Biochemist: The target is 3-dehydroquinate dehydratase from Brucella abortus.

Target sequence: MTKTVFVLNGPNLNLLGKREPGIYGVATLDDIEASCKREAGQLELQIDFRQSNHEGDLVSWIQEAGEKNAYVLINPAAYSHTSVAIHDAIRSARVTVVEVHLSNIHAREAFRHHSHVSAVAKGVICGFGAEGYLLGLRALAAIAKEEEKNGQSIKGA

Starting nanobody, numbered sequentially along the chain: QLQLVETGGGLVKPGGSLRLSCVVSGFTSILLAEAWVRQAPGKELEWVSDINGGGDYKYYADSVKGRFTISTDNAKNTLYLQMSSLKPEDTAVYYCARLVVDRSEVKQYWGQGTQVTVSS

Co-folded model of the target and the binder:
Amino acid sequence: MTKTVFVLNGPNLNLLGKREPGIYGVATLDDIEASCKREAGQLELQIDFRQSNHEGDLVSWIQEAGEKNAYVLINPAAYSHTSVAIHDAIRSARVTVVEVHLSNIHAREAFRHHSHVSAVAKGVICGFGAEGYLLGLRALAAIAKEEEKNGQSIKGA
Amino acid sequence: QLQLVETGGGLVKPGGSLRLSCVVSGFTSILLAEAWVRQAPGKELEWVSDINGGGDYKYYADSVKGRFTISTDNAKNTLYLQMSSLKPEDTAVYYCARLVVDRSEVKQYWGQGTQVTVSS
Repeated sequence: MTKTVFVLNGPNLNLLGKREPGIYGVATLDDIEASCKREAGQLELQIDFRQSNHEGDLVSWIQEAGEKNAYVLINPAAYSHTSVAIHDAIRSARVTVVEVHLSNIHAREAFRHHSHVSAVAKGVICGFGAEGYLLGLRALAAIAKEEEKNGQSIKGA
Repeated sequence: QLQLVETGGGLVKPGGSLRLSCVVSGFTSILLAEAWVRQAPGKELEWVSDINGGGDYKYYADSVKGRFTISTDNAKNTLYLQMSSLKPEDTAVYYCARLVVDRSEVKQYWGQGTQVTVSS
């Protein structure tokens, strides 16, 4: 069985790696997408990788993921602490979500103070830079296998 | 309560070697990955390496491939990072981290960090 994961990216992530290209650990969003596709192949996942600066797009994509019985890996960027709309979309669509941040010291501390997204996510991965996306895919693959064992698995498309 | 404690940091000359250790106590969850992450002065966190829960897949940042080796000793609940051919650019606080899945929830835990300084 192949589970689909929507990899959703919030505002300004399209500029990643372009402000200071010579700094270690600063991957572009295209680099992250390529790495996610390779990892997904090894995990037997299908991914749909998207980015928007618009809150409404993220909301609609979460709804779409729910309709398609897909999982979500989301880097909500600035919306993690401000978007009740994304929170409500995740809850309403009953979609399994893992939240990822590329991270800094503030992201580690925010892990303890729960964002709007973190309140409804299966967990938050922060502090690993771009590798956090791959760890998120691994987490969702593990959750998918656990659901198969419990008889809650998603049959093929 | 799960705790991670890093040791083995210190001052070393360029070209030298160090072995970092991360001892874990209180762990009872399904292990997804164990990782090393570093932070150089004034920089963002940089992922260095991780190893899956089974220990059979090891991953490295391009900046450290061929120089660093991640490993585990499950009998001692210890994660290692063997660092060799050290460069001034490797100077950073090194953190270990664990990612676990517990009742279909993802949790991550961090150590307090250990300083590595590579300097003449």

Structural biologist: All structures and binding outcomes here are computed predictions, not measurements.

Biochemist: Does p.Glu105Tyr in CDR3 make the nanobody bind better?

Structural biologist: Yes, predicted binding goes up. Glutamate only grazes the target's Lys122, whereas tyrosine rests against it, probably because a ring offers more surface to lysine's hydrocarbon stem. This candidate becomes the template, the design that further mutations build on.

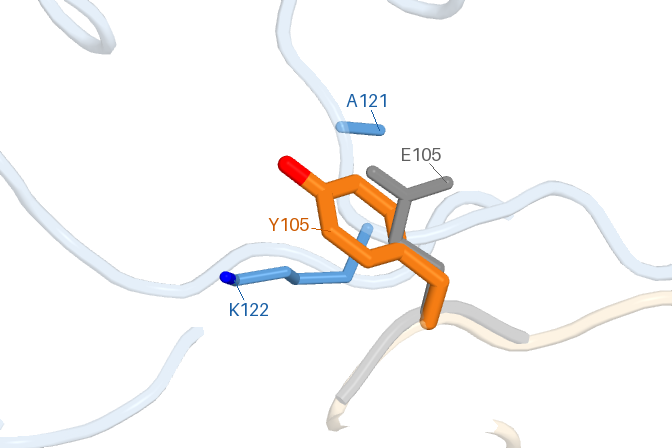
Mutation p.Glu105Tyr beside target Ala121 and Lys122, with the old side chain gray, the new one orange and target residues blue. Each close-up shows one of several predicted models, with close polar atoms joined by dashes; a bond that most other predictions lack is treated as absent in the text.

Biochemist: Tell me if p.Tyr105Gln/p.Gln108Glu, both in CDR3, compromises binding.

Structural biologist: Yes, modelled binding is compromised, so the template stays. Gln105 still meets target Lys122. Glu108 keeps the contact with target Phe128 and the hydrogen bond to the Cys126 backbone, adding a salt bridge to target Arg108. However, binder Asp50 loses its bridge to target Arg138. This candidate alone cannot apportion the blame.

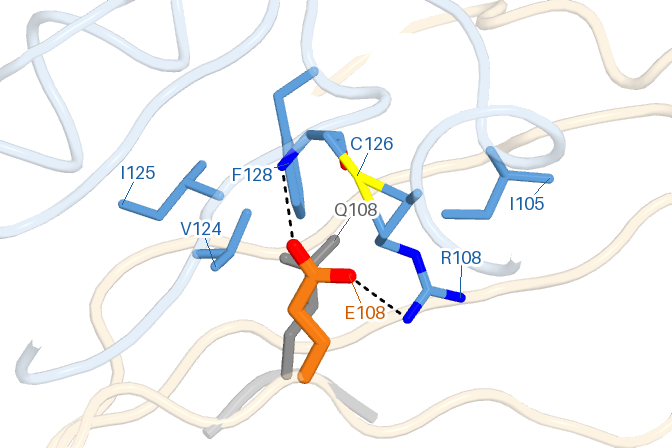
Mutation p.Gln108Glu with target Arg108, Cys126 and Phe128.

Biochemist: Is p.Tyr59Glu in CDR2 an upgrade over the template?

Structural biologist: No, it's a large predicted downgrade. Tyr59 lies against target Arg138. Glutamate could in principle pair with that arginine, but no reliable binding arrangement emerges, suggesting that this spot prefers an uncharged side chain.

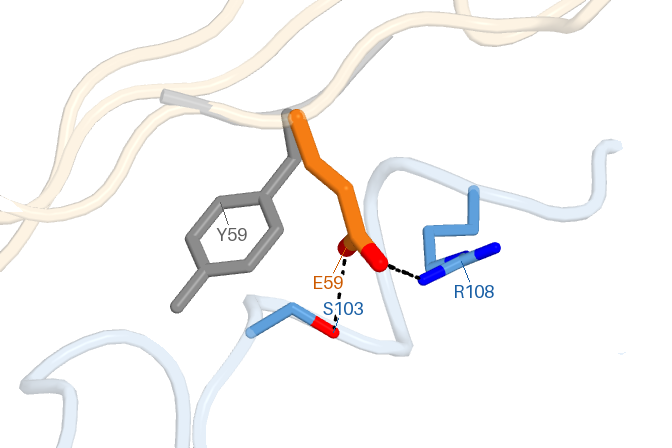
Mutation p.Tyr59Glu near target Ser103 and Arg108, with the old binder overlaid on the new pose.

Biochemist: Does p.Gln108Met improve binding?

Structural biologist: No, computed binding stays about the same, and we keep glutamine. Methionine gives up the hydrogen bond to the target's Cys126 backbone but touches Ile125 as well as Phe128. Added nonpolar contact may offset the lost bond.

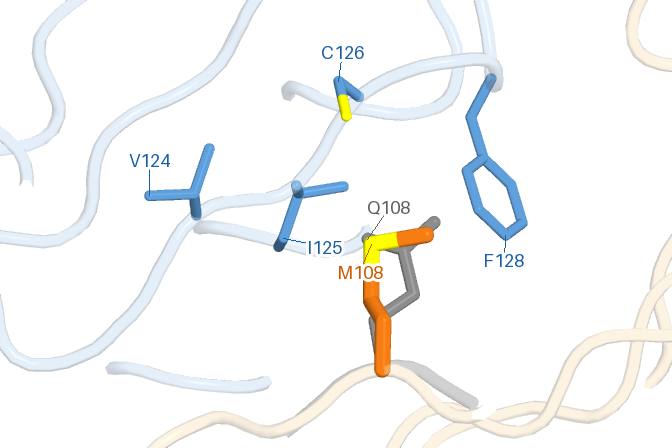
Mutation p.Gln108Met with target Ile125, Cys126 and Phe128.

Biochemist: Tell me if p.Tyr105Trp weakens binding.

Structural biologist: Yes, it's predicted to, so tyrosine stays. Tryptophan still meets target Lys122 and also reaches Ala157, but binder Val37 and Asp50 lose their links to target Phe128 and Arg138. The bigger ring may shift the binder, although the same losses come at no evident cost with p.Gln108Met.

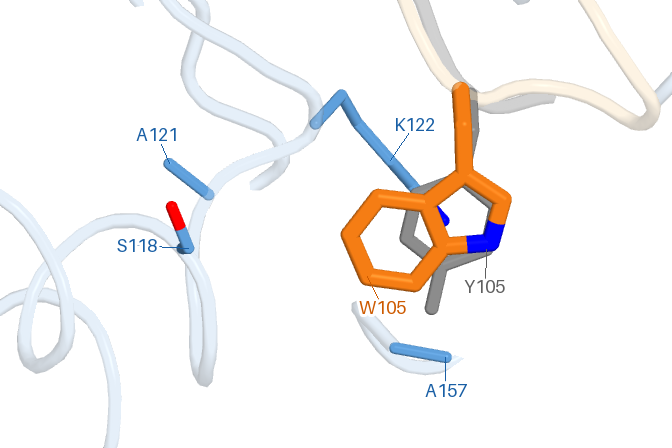
Mutation p.Tyr105Trp with target Lys122 and Ala157.

Biochemist: Is p.Val101Tyr in CDR3 an upgrade?

Structural biologist: No, it's a sideways move in the prediction, and isn't kept. Valine contacts Ala139 on a target helix, while tyrosine reaches along it to Ile143 and Glu146. Meanwhile, binder Ser104 loses its hydrogen bonds to that glutamate and binder Tyr105 leaves target Lys122, so gains and losses plausibly cancel.

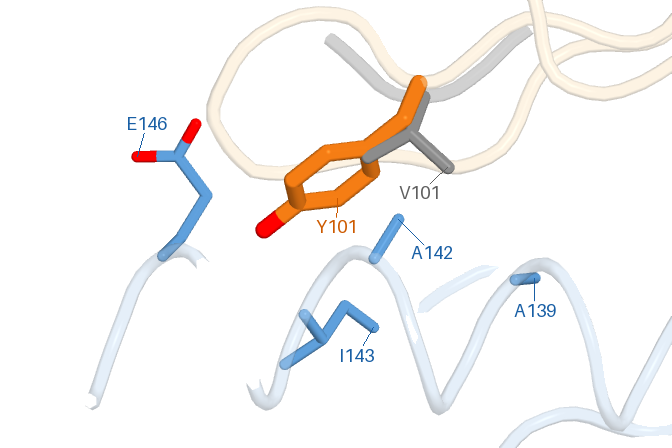
Mutation p.Val101Tyr with target Ala139, Ile143 and Glu146.

Biochemist: Does p.Ala35Met in CDR1 make it bind better?

Structural biologist: No, expected binding is much the same, so alanine remains. Both side chains touch target Phe128. There seems to be room for a longer nonpolar residue, but no reward for it.

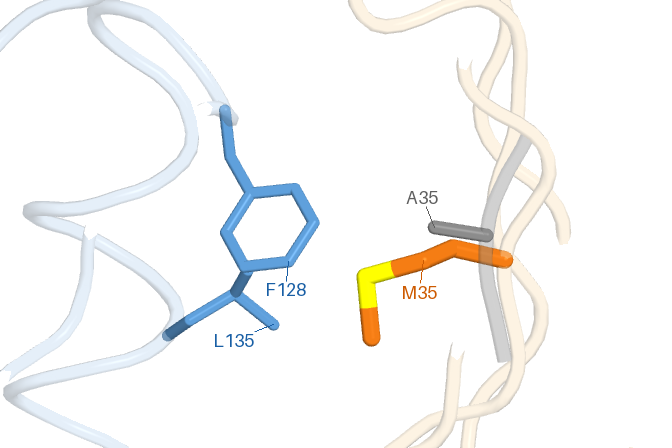
Mutation p.Ala35Met with target Phe128 and Leu135.

Biochemist: Tell me if p.Gln108Glu on its own compromises binding.

Structural biologist: Yes, predicted binding suffers badly. Glutamine hydrogen-bonds to the target's Cys126 backbone beside Phe128; with glutamate, the binder cannot be placed with confidence. Since methionine is tolerated, charge beside a nonpolar patch is a likelier problem than a missing bond. Why glutamate does less harm alongside p.Tyr105Gln is unclear.

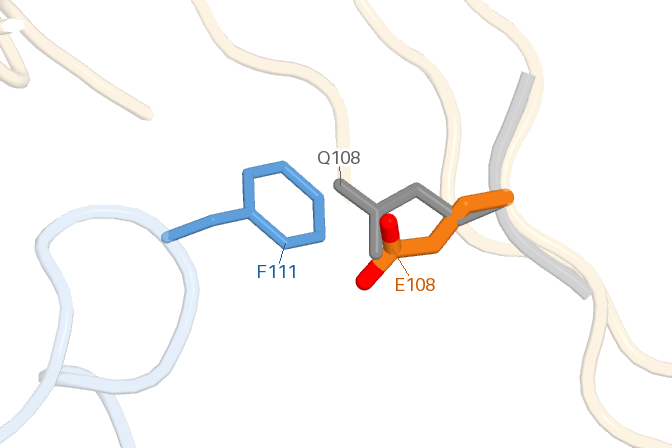
Mutation p.Gln108Glu near target Phe111, with the old binder overlaid on the new pose.

Biochemist: Is p.Asp50Leu in CDR2 a step up from the template?

Structural biologist: No, it's modelled as a step sideways, and aspartate stays. Asp50 forms a salt bridge with target Arg138 but sits near the like charge of target Glu131. Leucine removes both attraction and repulsion and settles against target Phe128 and Glu131, apparently an even trade.

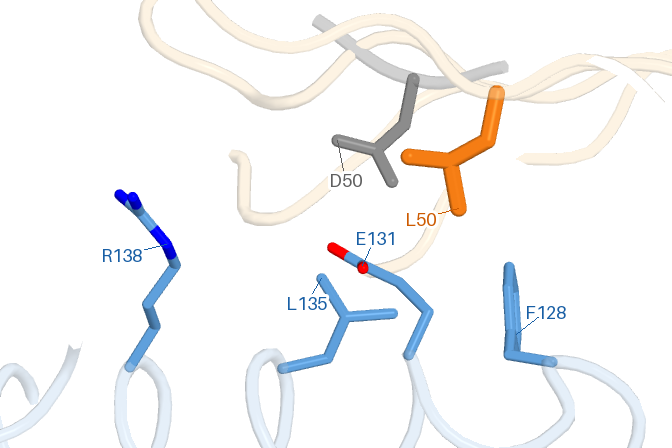
Mutation p.Asp50Leu with target Phe128, Glu131 and Arg138.

Biochemist: Does p.Asp50Lys make binding stronger?

Structural biologist: No, it's predicted to bind far worse, with no trustworthy pose to inspect. Lysine might suit target Glu131, but it would put a positive charge near target Arg138, aspartate's former partner. That could explain why neutral leucine is tolerated and lysine isn't.

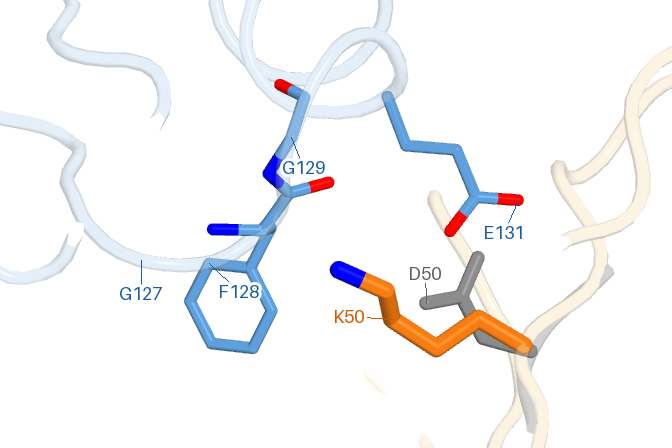
Mutation p.Asp50Lys near target Phe128 and Glu131, with the old binder overlaid on the new pose.

Biochemist: Tell me if p.Ser104Arg in CDR3 compromises binding.

Structural biologist: No, computed binding is intact, though no better, so the template is unchanged. Serine touches target Ile143 and hydrogen-bonds to Glu146. Arginine instead forms a salt bridge with target Glu147, a gain perhaps offset by the lost bonds and the nearby positive charge of target Lys122.

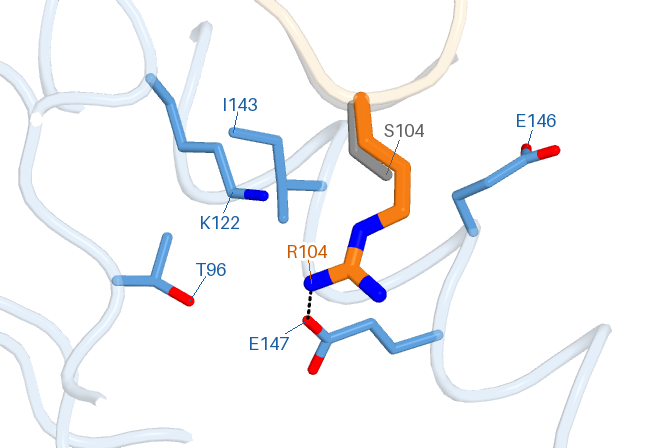
Mutation p.Ser104Arg with target Lys122, Glu146 and Glu147.

Biochemist: Is p.Ser104Trp an upgrade?

Structural biologist: No, it's a steep downgrade in the prediction, leaving the binder's placement uncertain. Small serine fits beside target Ile143 and Glu146, and flexible arginine finds another partner. A bulky, rigid ring may be unable to do either.

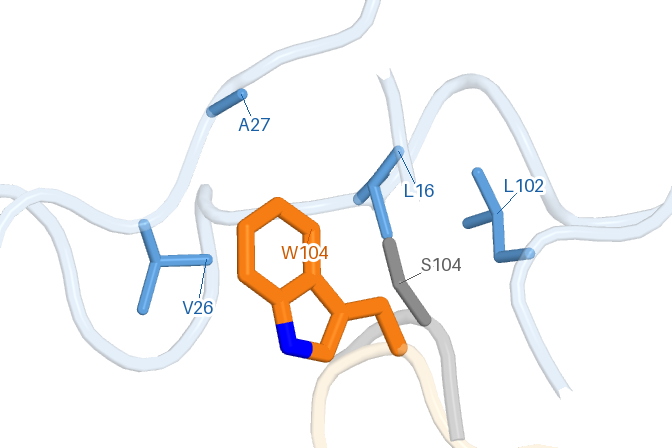
Mutation p.Ser104Trp near target Leu16, Val26 and Leu102, with the old binder overlaid on the new pose.

Biochemist: Does p.Leu32Ile in CDR1 improve binding?

Structural biologist: Yes, predicted binding rises sharply, and this candidate becomes the template. Both isomers lie against Arg138 and Ala139 on the target helix. Elsewhere, binder Tyr57 gains contact with target Gln42, and binder Tyr59 a hydrogen bond to target Glu39. Branching nearer the backbone may seat the loops differently, though the local contacts don't explain so large a gain.

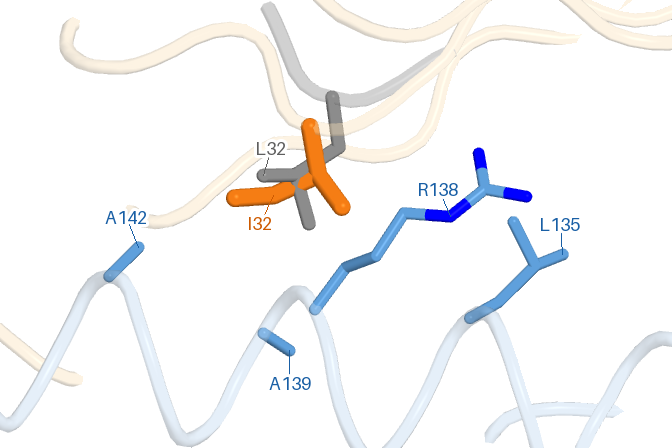
Mutation p.Leu32Ile with target Leu135, Arg138 and Ala139.

Biochemist: Tell me if p.Ile51Gln/p.Leu99Val, in CDR2 and CDR3, compromises binding.

Structural biologist: It doesn't; it slightly strengthens modelled binding, and both mutations join the template. Position 51 only brushes target Arg138 before and after. At 99, the shorter valine exchanges target Ile125 and Leu135 for Phe128, while binder Glu44 gains contact with target Asn104. Neither mutation can be credited separately.

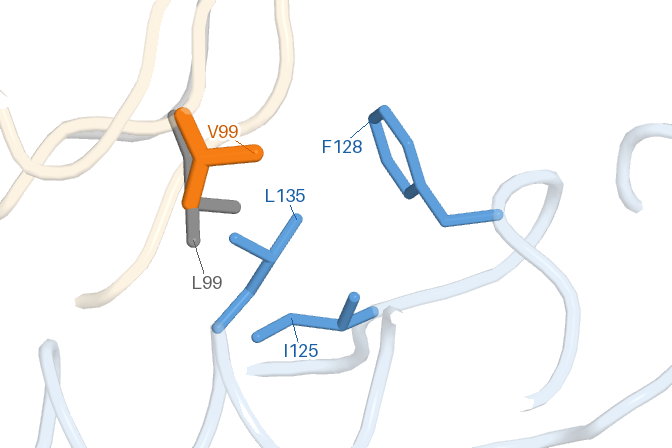
Mutation p.Leu99Val with target Ile125, Phe128 and Leu135.

Biochemist: Is the reversion p.Ile32Leu an upgrade over this template?

Structural biologist: No, it's a major predicted downgrade, so isoleucine stays. Leucine still touches target Arg138 and Ala139, but binder Tyr59 and Val106 lose their respective contacts with those residues. This supports the idea that side-chain shape at 32 influences how other binder residues sit.

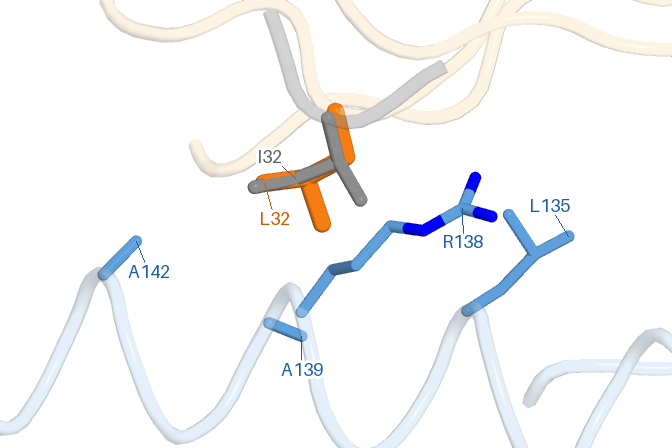
Mutation p.Ile32Leu with target Arg138, Ala139 and Ala142.

Biochemist: Does p.Val106Tyr in CDR3 make it bind better?

Structural biologist: No, expected binding is far worse, and no convincing complex forms. Valine nestles among target Lys122, Ile125 and Ala139 while its backbone hydrogen-bonds to that of Lys122. Tyrosine is probably too big for the space and may pull the backbones apart.

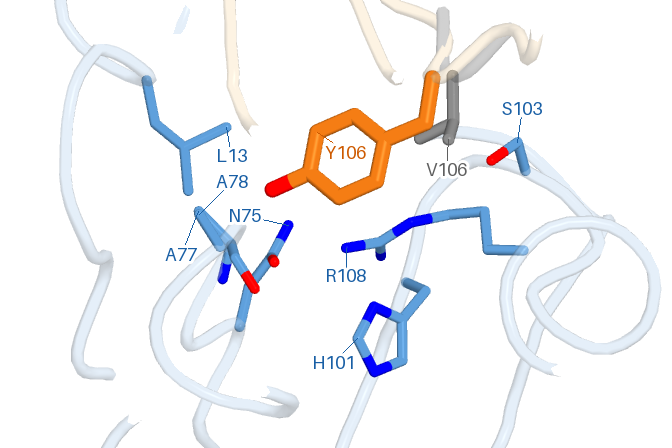
Mutation p.Val106Tyr near target Asn75, His101 and Arg108, with the old binder overlaid on the new pose.

Biochemist: Tell me if p.Tyr59Met hurts binding.

Structural biologist: No, predicted binding holds level, and the template keeps tyrosine. Methionine loses the hydrogen bonds to target Glu39 and Gln42 and scarcely reaches Arg138. Binder Tyr57 appears to compensate, bonding to target Glu39 and leaning on Arg138.

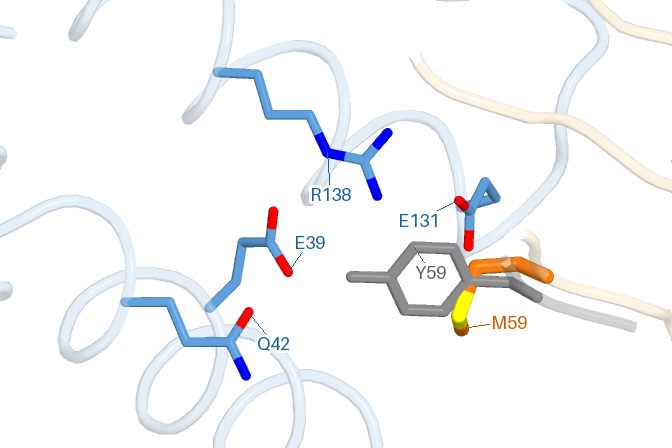
Mutation p.Tyr59Met with target Glu39, Gln42 and Arg138.

Biochemist: Is p.Val99Phe/p.Gln108Trp an upgrade?

Structural biologist: No, it's computed as a severe downgrade, with no dependable pose. In the template, Val99 touches target Phe128 and Gln108 bonds to the target's Cys126 backbone. Two large rings may overcrowd that loop, though either mutation alone could be responsible.

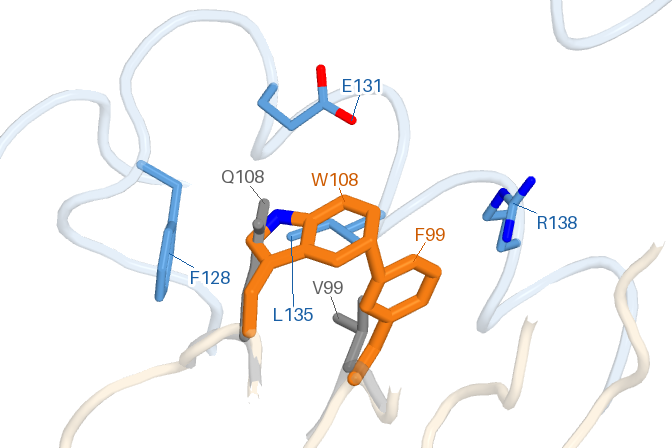
Mutations p.Val99Phe/p.Gln108Trp near target Phe128, Glu131 and Leu135, with the old binder overlaid on the new pose.

Biochemist: Which candidate is best overall?

Structural biologist: The one carrying p.Leu32Ile/p.Ile51Gln/p.Leu99Val/p.Glu105Tyr. It is predicted to bind far better than the starting nanobody, and its interface is modelled with confidence.

Final sequence: QLQLVETGGGLVKPGGSLRLSCVVSGFTSILIAEAWVRQAPGKELEWVSDQNGGGDYKYYADSVKGRFTISTDNAKNTLYLQMSSLKPEDTAVYYCARVVVDRSYVKQYWGQGTQVTVSS

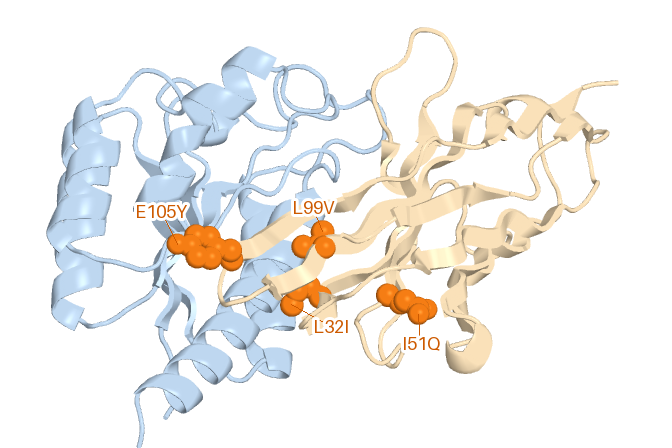
The whole final complex, with the target pale blue, the binder pale orange and side chains that differ from the start as orange spheres.

Biochemist: What does this target want from a binder?

Structural biologist: The predictions favor a nonpolar cradle for target Phe128, formed by binder Ala35, Val37, Trp47, Ala97, Val99 and Trp110. Against the target helix bearing Arg138 and Ala139, they strongly prefer isoleucine to leucine at binder position 32. Beside target Lys122, they favor tyrosine at 105 and compact valine at 106, with its backbone hydrogen bond.

Individual polar contacts look more negotiable. The binder tolerates aspartate or leucine at 50, tyrosine or methionine at 59, serine or arginine at 104, and glutamine or methionine at 108. The predictions argue against lysine at 50, glutamate at 59 or 108, tryptophan at 104 or 105, tyrosine at 106, and large rings at 99 and 108 together. On this surface, they reward a close fit over added bulk or charge.